Client: The target is a putative phiE125 gp8 family phage protein from Rhodothalassium salexigens: MRASLKRIDAPAAPAVATQAVAAHLRLEDADAIAGLEPLIAQATEALERHLRRALIEQRFRLRLGQWPLGAVRLPRPPLIAVDAVTVTDAQGTEQPVDPALYHVDTDAEPGLLTPVRASALPAPQGPAGAVTLTFTAGYGAGWNQVPDDLRGAIVMTVAHWYDRRDGDTALPPGARALVAGYRMIGL

The starting minibinder is: SYPEMFPQLMRAYFRLRDQLREALRGASEEERYRALDELDEAFARAFAQLLAEYQRWRRRHRRRRS

A model of the two together, with the target as the first chain:
């Protein structure tokens, strides 16, 4: 079965406070501090790819050609909410699925969407038929909701890249060690 | 308190990082990068140990509050 995942709303806030990173690097110049923002964004995205997680809440769209057998696994934990579910009708128009037809388990990793009964969910129709799930994932809206060790890994990574002139953009070994327990094993 | 442990650890890390950077003034860029990487790995191990001890303390503390 084919599946695609797209981020449709990016994080609205950084995963670490820019001023906190600046303080650690002893930067006081306003231009130097502003220059940290793209490094923080890059380090955050590198960590999110490494962990297959979302840190600051952001929205994704998952498209499936058909309902899977059993539960839908929602990538990029932790799941906050399923915002909308649609299926295509015979005319190729997306029709909303009644939320009463499914359960959402936000405590599971990955988060799960399960029909309330076997065959409760309408099937997508037509040759381009699809199920579309729009969902929000992350630890919360602000940096203070992101776990300390994930924030620490970002700060270490920014410091690492800031000090290097060789263009290396890999997560440093210390940052990878800090977050080893967050990797989704068996994906 | 235990929630404040992470900011203190990060301050200690960057203080040691600055001291190491100063001590290696005049070394090659490769030597400096290697030394900073070793510091990062040592820091990650120390943090993991402290976090494990904190989590054990928190579990004992919760049981005593019931």
């Amino acid at each position: 079965m084919r599946a695609s995942l797209k981020r449709i709303d990016a994080p609205a806030a950084p995963a670490v406070a820019t001023q906190a990173v600046a303080a650690h690097l002893r930067l006081e110049d306003a231009d130097a501090i502003a220059g940290l923002e793209p490094l923080i964004a890059q380090a955050t995205e590198a960590l999110e790819r490494h962990l297959r997680r979302a840190l600051i809440e952001q929205r994704f769209r998952l498209r499936l050609g058909q309902w899977p057998l059993g539960a839908v696994r929602l990538p990029r934990p932790p799941l906050i909410a399923v915002d909308a579910v649609t299926v295509t009708d015979a005319q190729g128009t997306e029709q909303p699925v009644d939320p009463a037809l499914y359960h959402v388990d936000t405590d599971a990793e990955p988060g799960l969407l399960t029909p309330v009964r076997a065959s409760a969910l309408p099937a997508p129709q037509g040759p381009a038929g699809a199920v579309t799930l729009t969902f929000t994932a992350g630890y919360g809206a602000g940096w203070n909701q992101v776990p300390d060790d994930l924030r620490g890994a970002i700060v270490m990574t920014v410091a690492h890249w800031y000090d290097r002139r060789d263009g290396d953009t890999a997560l440093p070994p210390g940052a990878r060690a800090l977050v080893a327990g967050y990797r989704m094993i068996g994906l | 308190s235990y929630p404040e442990m992470f900011p203190q650890l990060m301050r200690a890390y960057f203080r040691l990082r600055d001291q190491l950077r100063e001590a290696l003034r005049g070394a090659s860029e490769e030597e400096r990068y290697r030394a900073l990487d070793e510091l990062d790995e040592a820091f990650a191990r120390a943090f993991a140990q402290l976090l494990a001890e904190y989590q054990r303390w928190r579990r004992r503390h919760r049981r005593r509050r019931s």

Consultant: Every structure and outcome here is computed, and none is measured.

Client: What happens when binder phenylalanine 6 goes to tyrosine and arginine 21 to phenylalanine? In the first helix, Phe6 rests against target Asp148, and Arg21 forms a salt bridge with target Asp163.

Consultant: The modelled interaction gets weaker, and the mutant cannot be placed reliably. Losing the salt bridge may matter, but the two mutations cannot be separated. The starting design remains the reference.

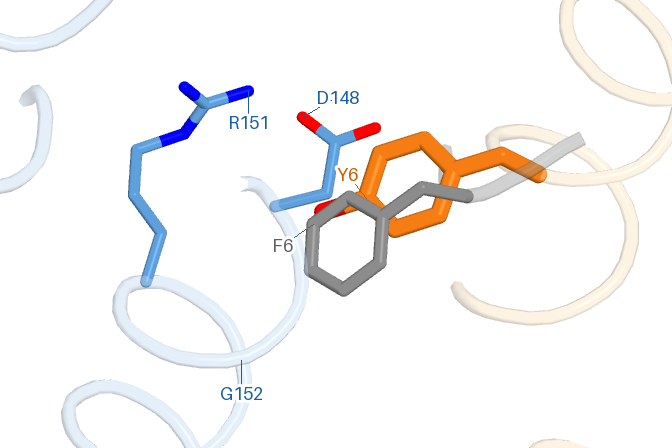
Phenylalanine 6 to tyrosine, overlaid on the earlier pose near target Asp148, with the old side chain gray, the new orange and target residues blue. In every panel, a dashed line is a polar contact in that particular model; only those that persist from model to model count as bonds in the text.

Client: And alanine 44 to asparagine, in the binder's second helix? Ala44 only grazes target Gly174 and Ala177.

Consultant: That is predicted to be very damaging, leaving no dependable binding geometry. A larger, polar group probably fits poorly so close to the target's helix.

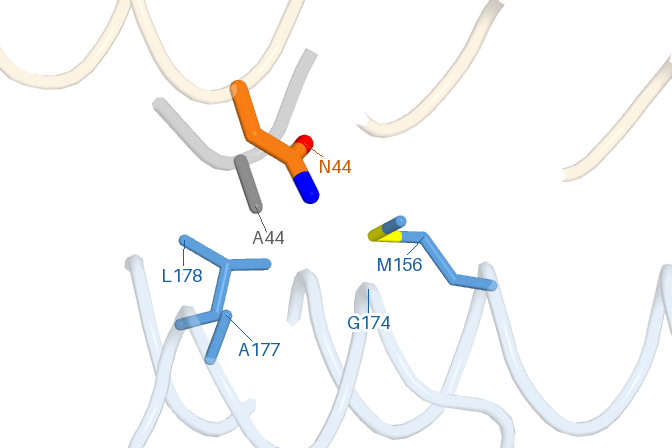
Alanine 44 to asparagine, overlaid on the earlier pose near target Gly174 and Ala177.

Client: Binder Phe14 lies against target His24, Val155 and Ala159. What about phenylalanine 14 to tyrosine?

Consultant: It is predicted to weaken binding, and the mutant's placement is uncertain. This largely nonpolar patch may offer the added hydroxyl neither room nor a partner.

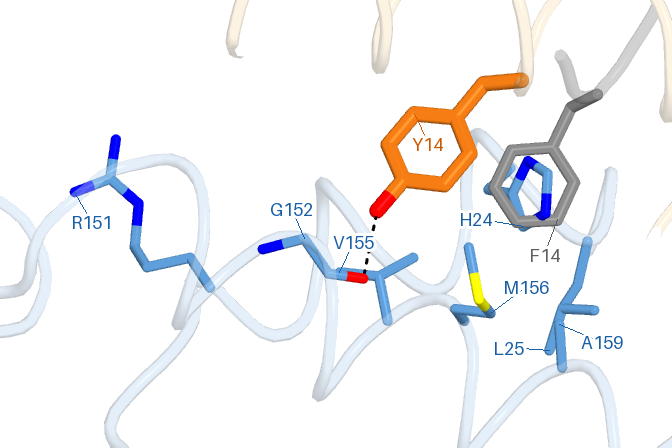
Phenylalanine 14 to tyrosine, among target His24, Val155 and Ala159.

Client: How does arginine 17 to tyrosine fare? Binder Arg17 touches target Ala159, hydrogen-bonds to its backbone and pairs with target Asp163.

Consultant: The modelled interaction gets stronger, so this mutant becomes the reference. Tyr17 keeps both Ala159 contacts, hydrogen-bonds to Asp163 and reaches target His24. The ring likely adds packing while the hydroxyl preserves polar bonding. Nearby, binder Met10 gains target Asp148 and Leu178, while binder Phe6 leaves Asp148.

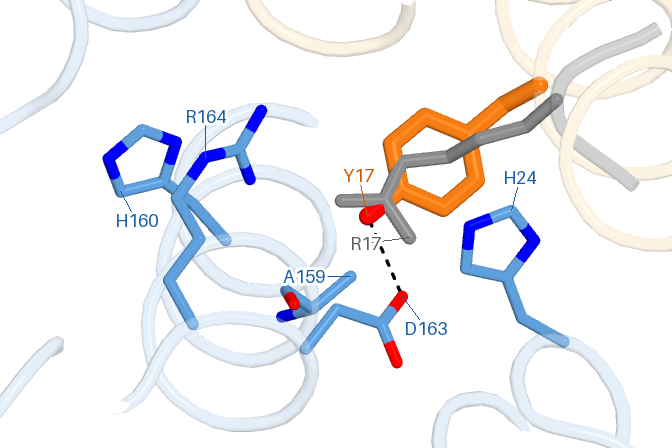
Arginine 17 to tyrosine, beside target His24, Ala159 and Asp163.

Client: Binder Arg32 has no lasting contact with the target. What does arginine 32 to proline do?

Consultant: It is predicted to be strongly deleterious, with no trustworthy pose. Proline lacks a backbone amide hydrogen and probably distorts the second helix.

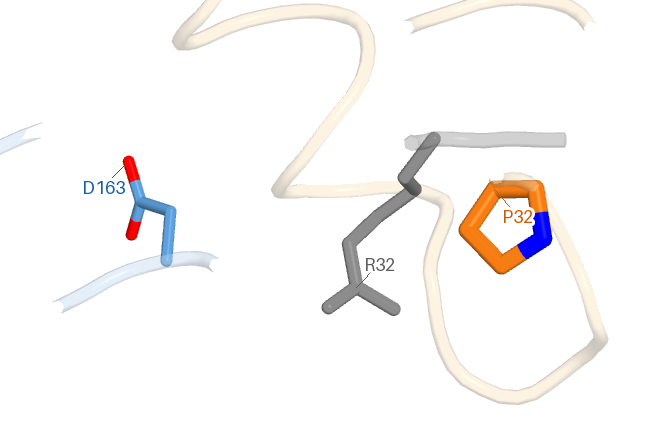
Arginine 32 to proline, overlaid on the earlier pose near target Asp163.

Client: And phenylalanine 43 to methionine? Binder Phe43 sits against target Met156, Gly174 and Leu178.

Consultant: That is predicted to be neutral, and the reference stands. Met43 makes no persistent contact, but binder Leu51 picks up target Ala180, which may compensate.

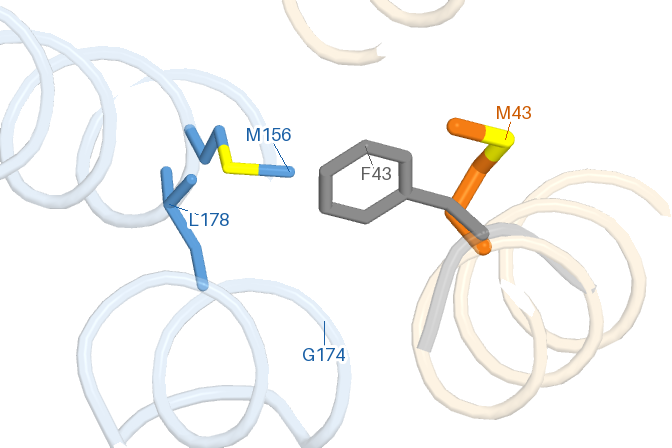
Phenylalanine 43 to methionine, near target Met156, Gly174 and Leu178.

Client: Binder Tyr33 leans on target Arg164 and hydrogen-bonds to the backbone of target Arg165. What about tyrosine 33 to histidine?

Consultant: This mutation is predicted to be beneficial and joins Tyr17 in the reference. His33 still touches Arg164 but bonds to the backbone of target Asp163 instead, so the shorter ring may suit this loop better. Binder Leu36 and Leu51 gain contacts, while binder Phe43 loses its own.

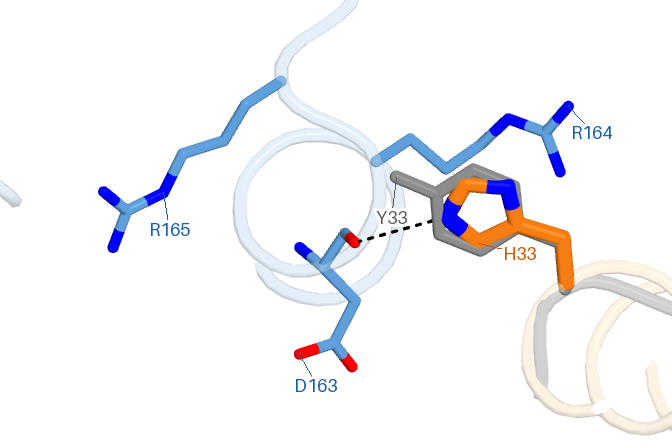
Tyrosine 33 to histidine, beside target Asp163, Arg164 and Arg165.

Client: What about tyrosine 13 to phenylalanine with phenylalanine 47 to tyrosine? Binder Tyr13 touches target Met156, and binder Phe47 touches target Ala177 and Leu178.

Consultant: Together they are predicted to strengthen binding, and both enter the reference. Each ring keeps its partners. Binder Arg32 gains a salt bridge to target Asp163, and binder Phe43 regains target Met156 and Gly174, though Tyr17 loses its backbone bond. The helices may settle differently, but neither mutation can be credited alone.

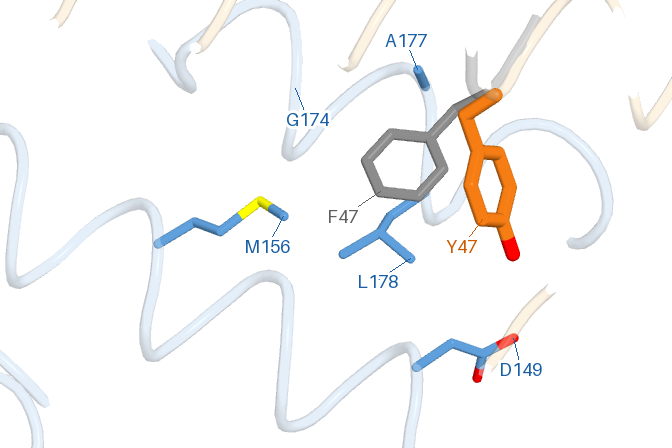
Phenylalanine 47 to tyrosine, near target Ala177 and Leu178.

Client: Binder Asp40 meets target Pro173 and hydrogen-bonds to the backbone of target Gly174. How about aspartate 40 to histidine?

Consultant: The modelled interaction is essentially unchanged, so Asp40 stays. His40 keeps both contacts and adds target Met156 and Pro172. The loss of binder Arg32's salt bridge may offset that gain.

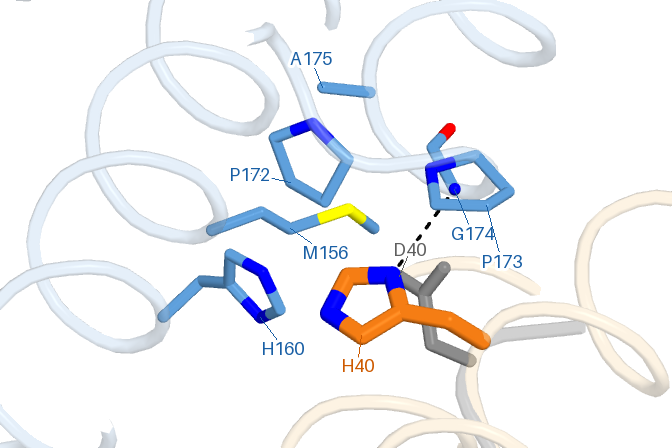
Aspartate 40 to histidine, near target Met156, Pro172, Pro173 and Gly174.

Client: And alanine 44 to methionine? In this reference, binder Ala44 touches target Pro173.

Consultant: The modelled interaction gets much weaker, and no convincing pose emerges. Polar asparagine and nonpolar methionine both fare badly here, which suggests that size is the problem.

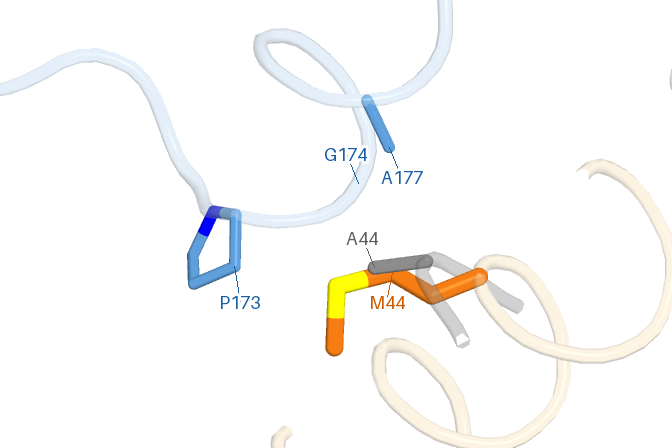
Alanine 44 to methionine, beside target Pro173, Gly174 and Ala177.

Client: What about glutamate 31 to valine with tyrosine 54 to serine? Neither binder residue consistently touches the target.

Consultant: The pair is predicted to be highly damaging. The new residues make no stable contact either. Elsewhere, binder Glu22 loses its salt bridge to target Arg26, and binder Met10 and Phe14 each lose a partner as Phe6 gains some. Valine and serine favor helices less, so the effect may be indirect.

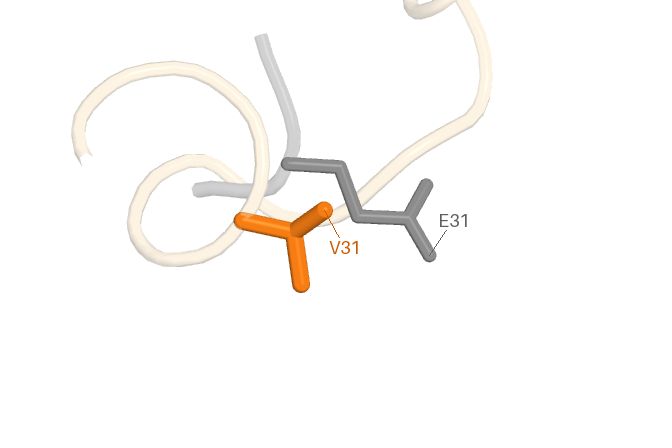
Glutamate 31 to valine, with no target residue close enough to draw.

Client: Binder Phe14 now contacts target His24, Gly152, Val155 and Met156. What does phenylalanine 14 to methionine do?

Consultant: It is predicted to be tolerated, without a gain, so Phe14 stays. Met14 touches the same residues. Given the tyrosine result, this site seems to need nonpolar bulk, though not necessarily a ring.

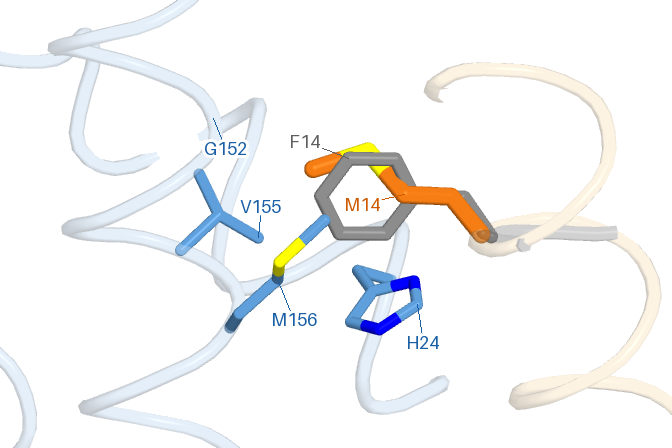
Phenylalanine 14 to methionine, among target His24, Gly152, Val155 and Met156.

Client: And phenylalanine 13 to isoleucine with aspartate 37 to glutamine? Binder Phe13 rests on target Met156, and binder Asp37 forms a salt bridge with target Arg164.

Consultant: They are predicted to weaken binding greatly, and the mutant has no reliable placement. Removing either the ring or the charge could be responsible.

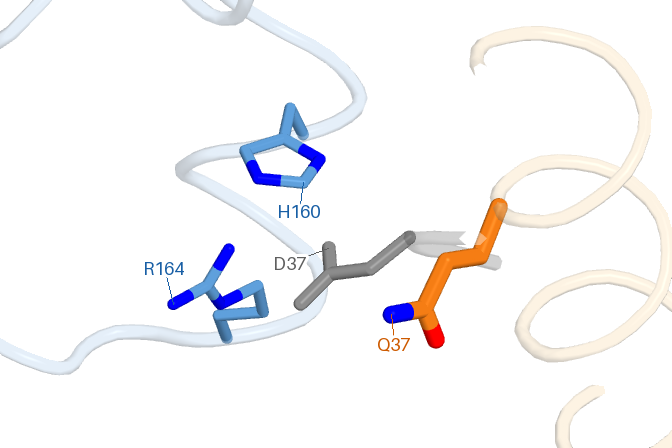
Aspartate 37 to glutamine, near target His160 and Arg164.

Client: Binder His33 bonds to the backbone of target Asp163 and touches target Arg164. How does histidine 33 to asparagine fare?

Consultant: The prediction is strongly deleterious. Asn33 still touches Arg164 and makes a backbone hydrogen bond with it, but the Asp163 bond disappears, as does binder Glu22's distant salt bridge. The local changes hardly explain so large a drop.

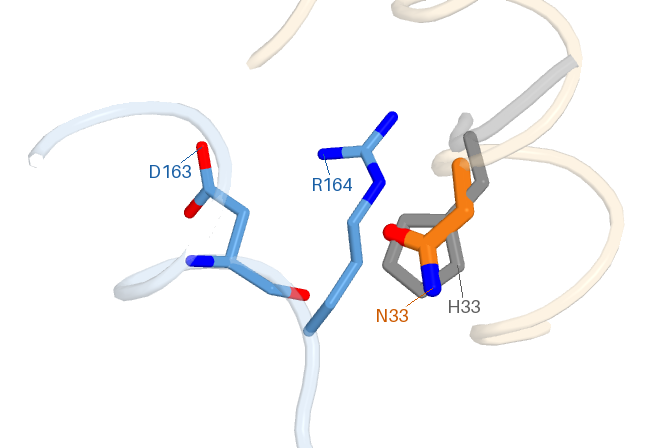
Histidine 33 to asparagine, beside target Asp163 and Arg164.

Client: And histidine 33 to aspartate, starting from those same contacts?

Consultant: The modelled interaction gets weaker, so His33 stays. Asp33 only brushes target Asp163 and Arg164. Binder Glu29 gains a salt bridge to target Arg165, while binder Arg32 trades its bridge to Asp163 for a backbone bond. Of the residues tried here, only histidine bonds to the Asp163 backbone, which may explain its advantage.

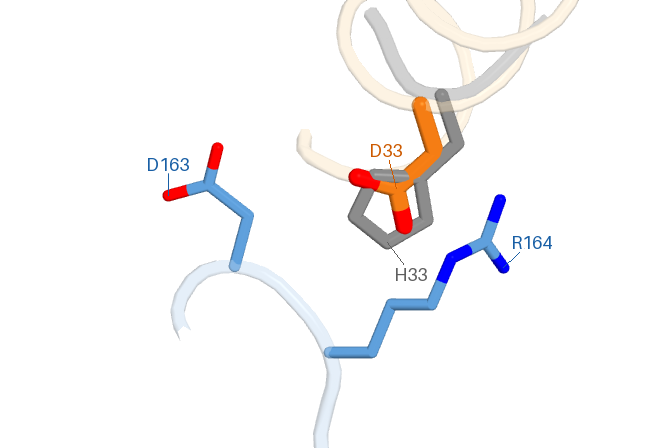
Histidine 33 to aspartate, beside target Asp163 and Arg164.

Client: Binder Asp18 forms a salt bridge with target Arg26. What about aspartate 18 to serine?

Consultant: That is predicted to be neutral, and Asp18 stays. Ser18 hydrogen-bonds to Arg26 and to the backbone of target His24, apparently making up for the lost charge.

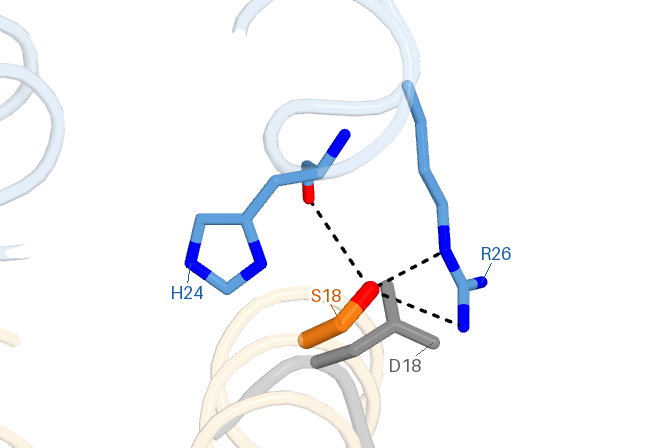
Aspartate 18 to serine, near target His24 and Arg26.

Client: Which design is best overall?

Consultant: The reference carrying Phe13, Tyr17, His33 and Tyr47. It has a confidently modelled interface and is predicted to bind far better than the start: SYPEMFPQLMRAFFRLYDQLREALRGASEEERHRALDELDEAFARAYAQLLAEYQRWRRRHRRRRS

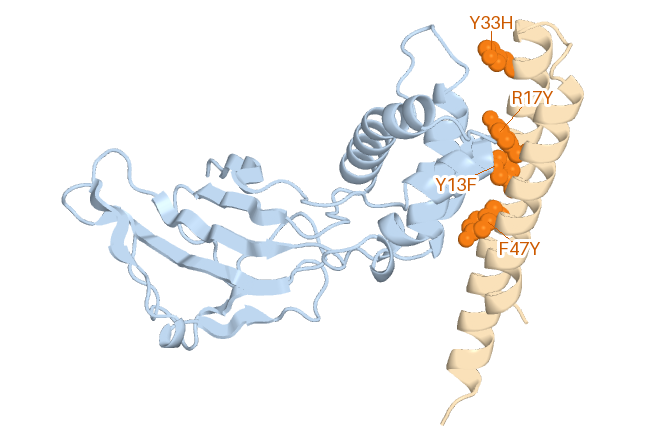
The final complex, with the target pale blue, the binder pale orange and side chains that differ from the start as orange spheres.

Client: So what does this target want from a binder?

Consultant: The predictions favor a largely nonpolar center with polar edges. Binder Met10, Phe13, Phe14, Phe43 and Tyr47 cover the surface around target Val155, Met156 and Leu178, and methionine is tolerated at 14 or 43. Tyrosine suits binder position 17, against target Ala159, and histidine suits 33, beside the target's Asp163 and Arg164.

At the edges, binder Arg21 and Arg32 pair with target Asp163, binder Asp37 with target Arg164, and binder Asp18 and Glu22 with target Arg26. Binder positions 18 and 40 accept neutral residues that keep hydrogen bonding.

The predictions disfavor enlarging binder Ala44 beside target Pro173, adding a hydroxyl at 14, placing asparagine or aspartate at 33, and putting proline at 32. Even residues away from the target deserve care, since changing binder Glu31 and Tyr54 together is predicted to be very damaging.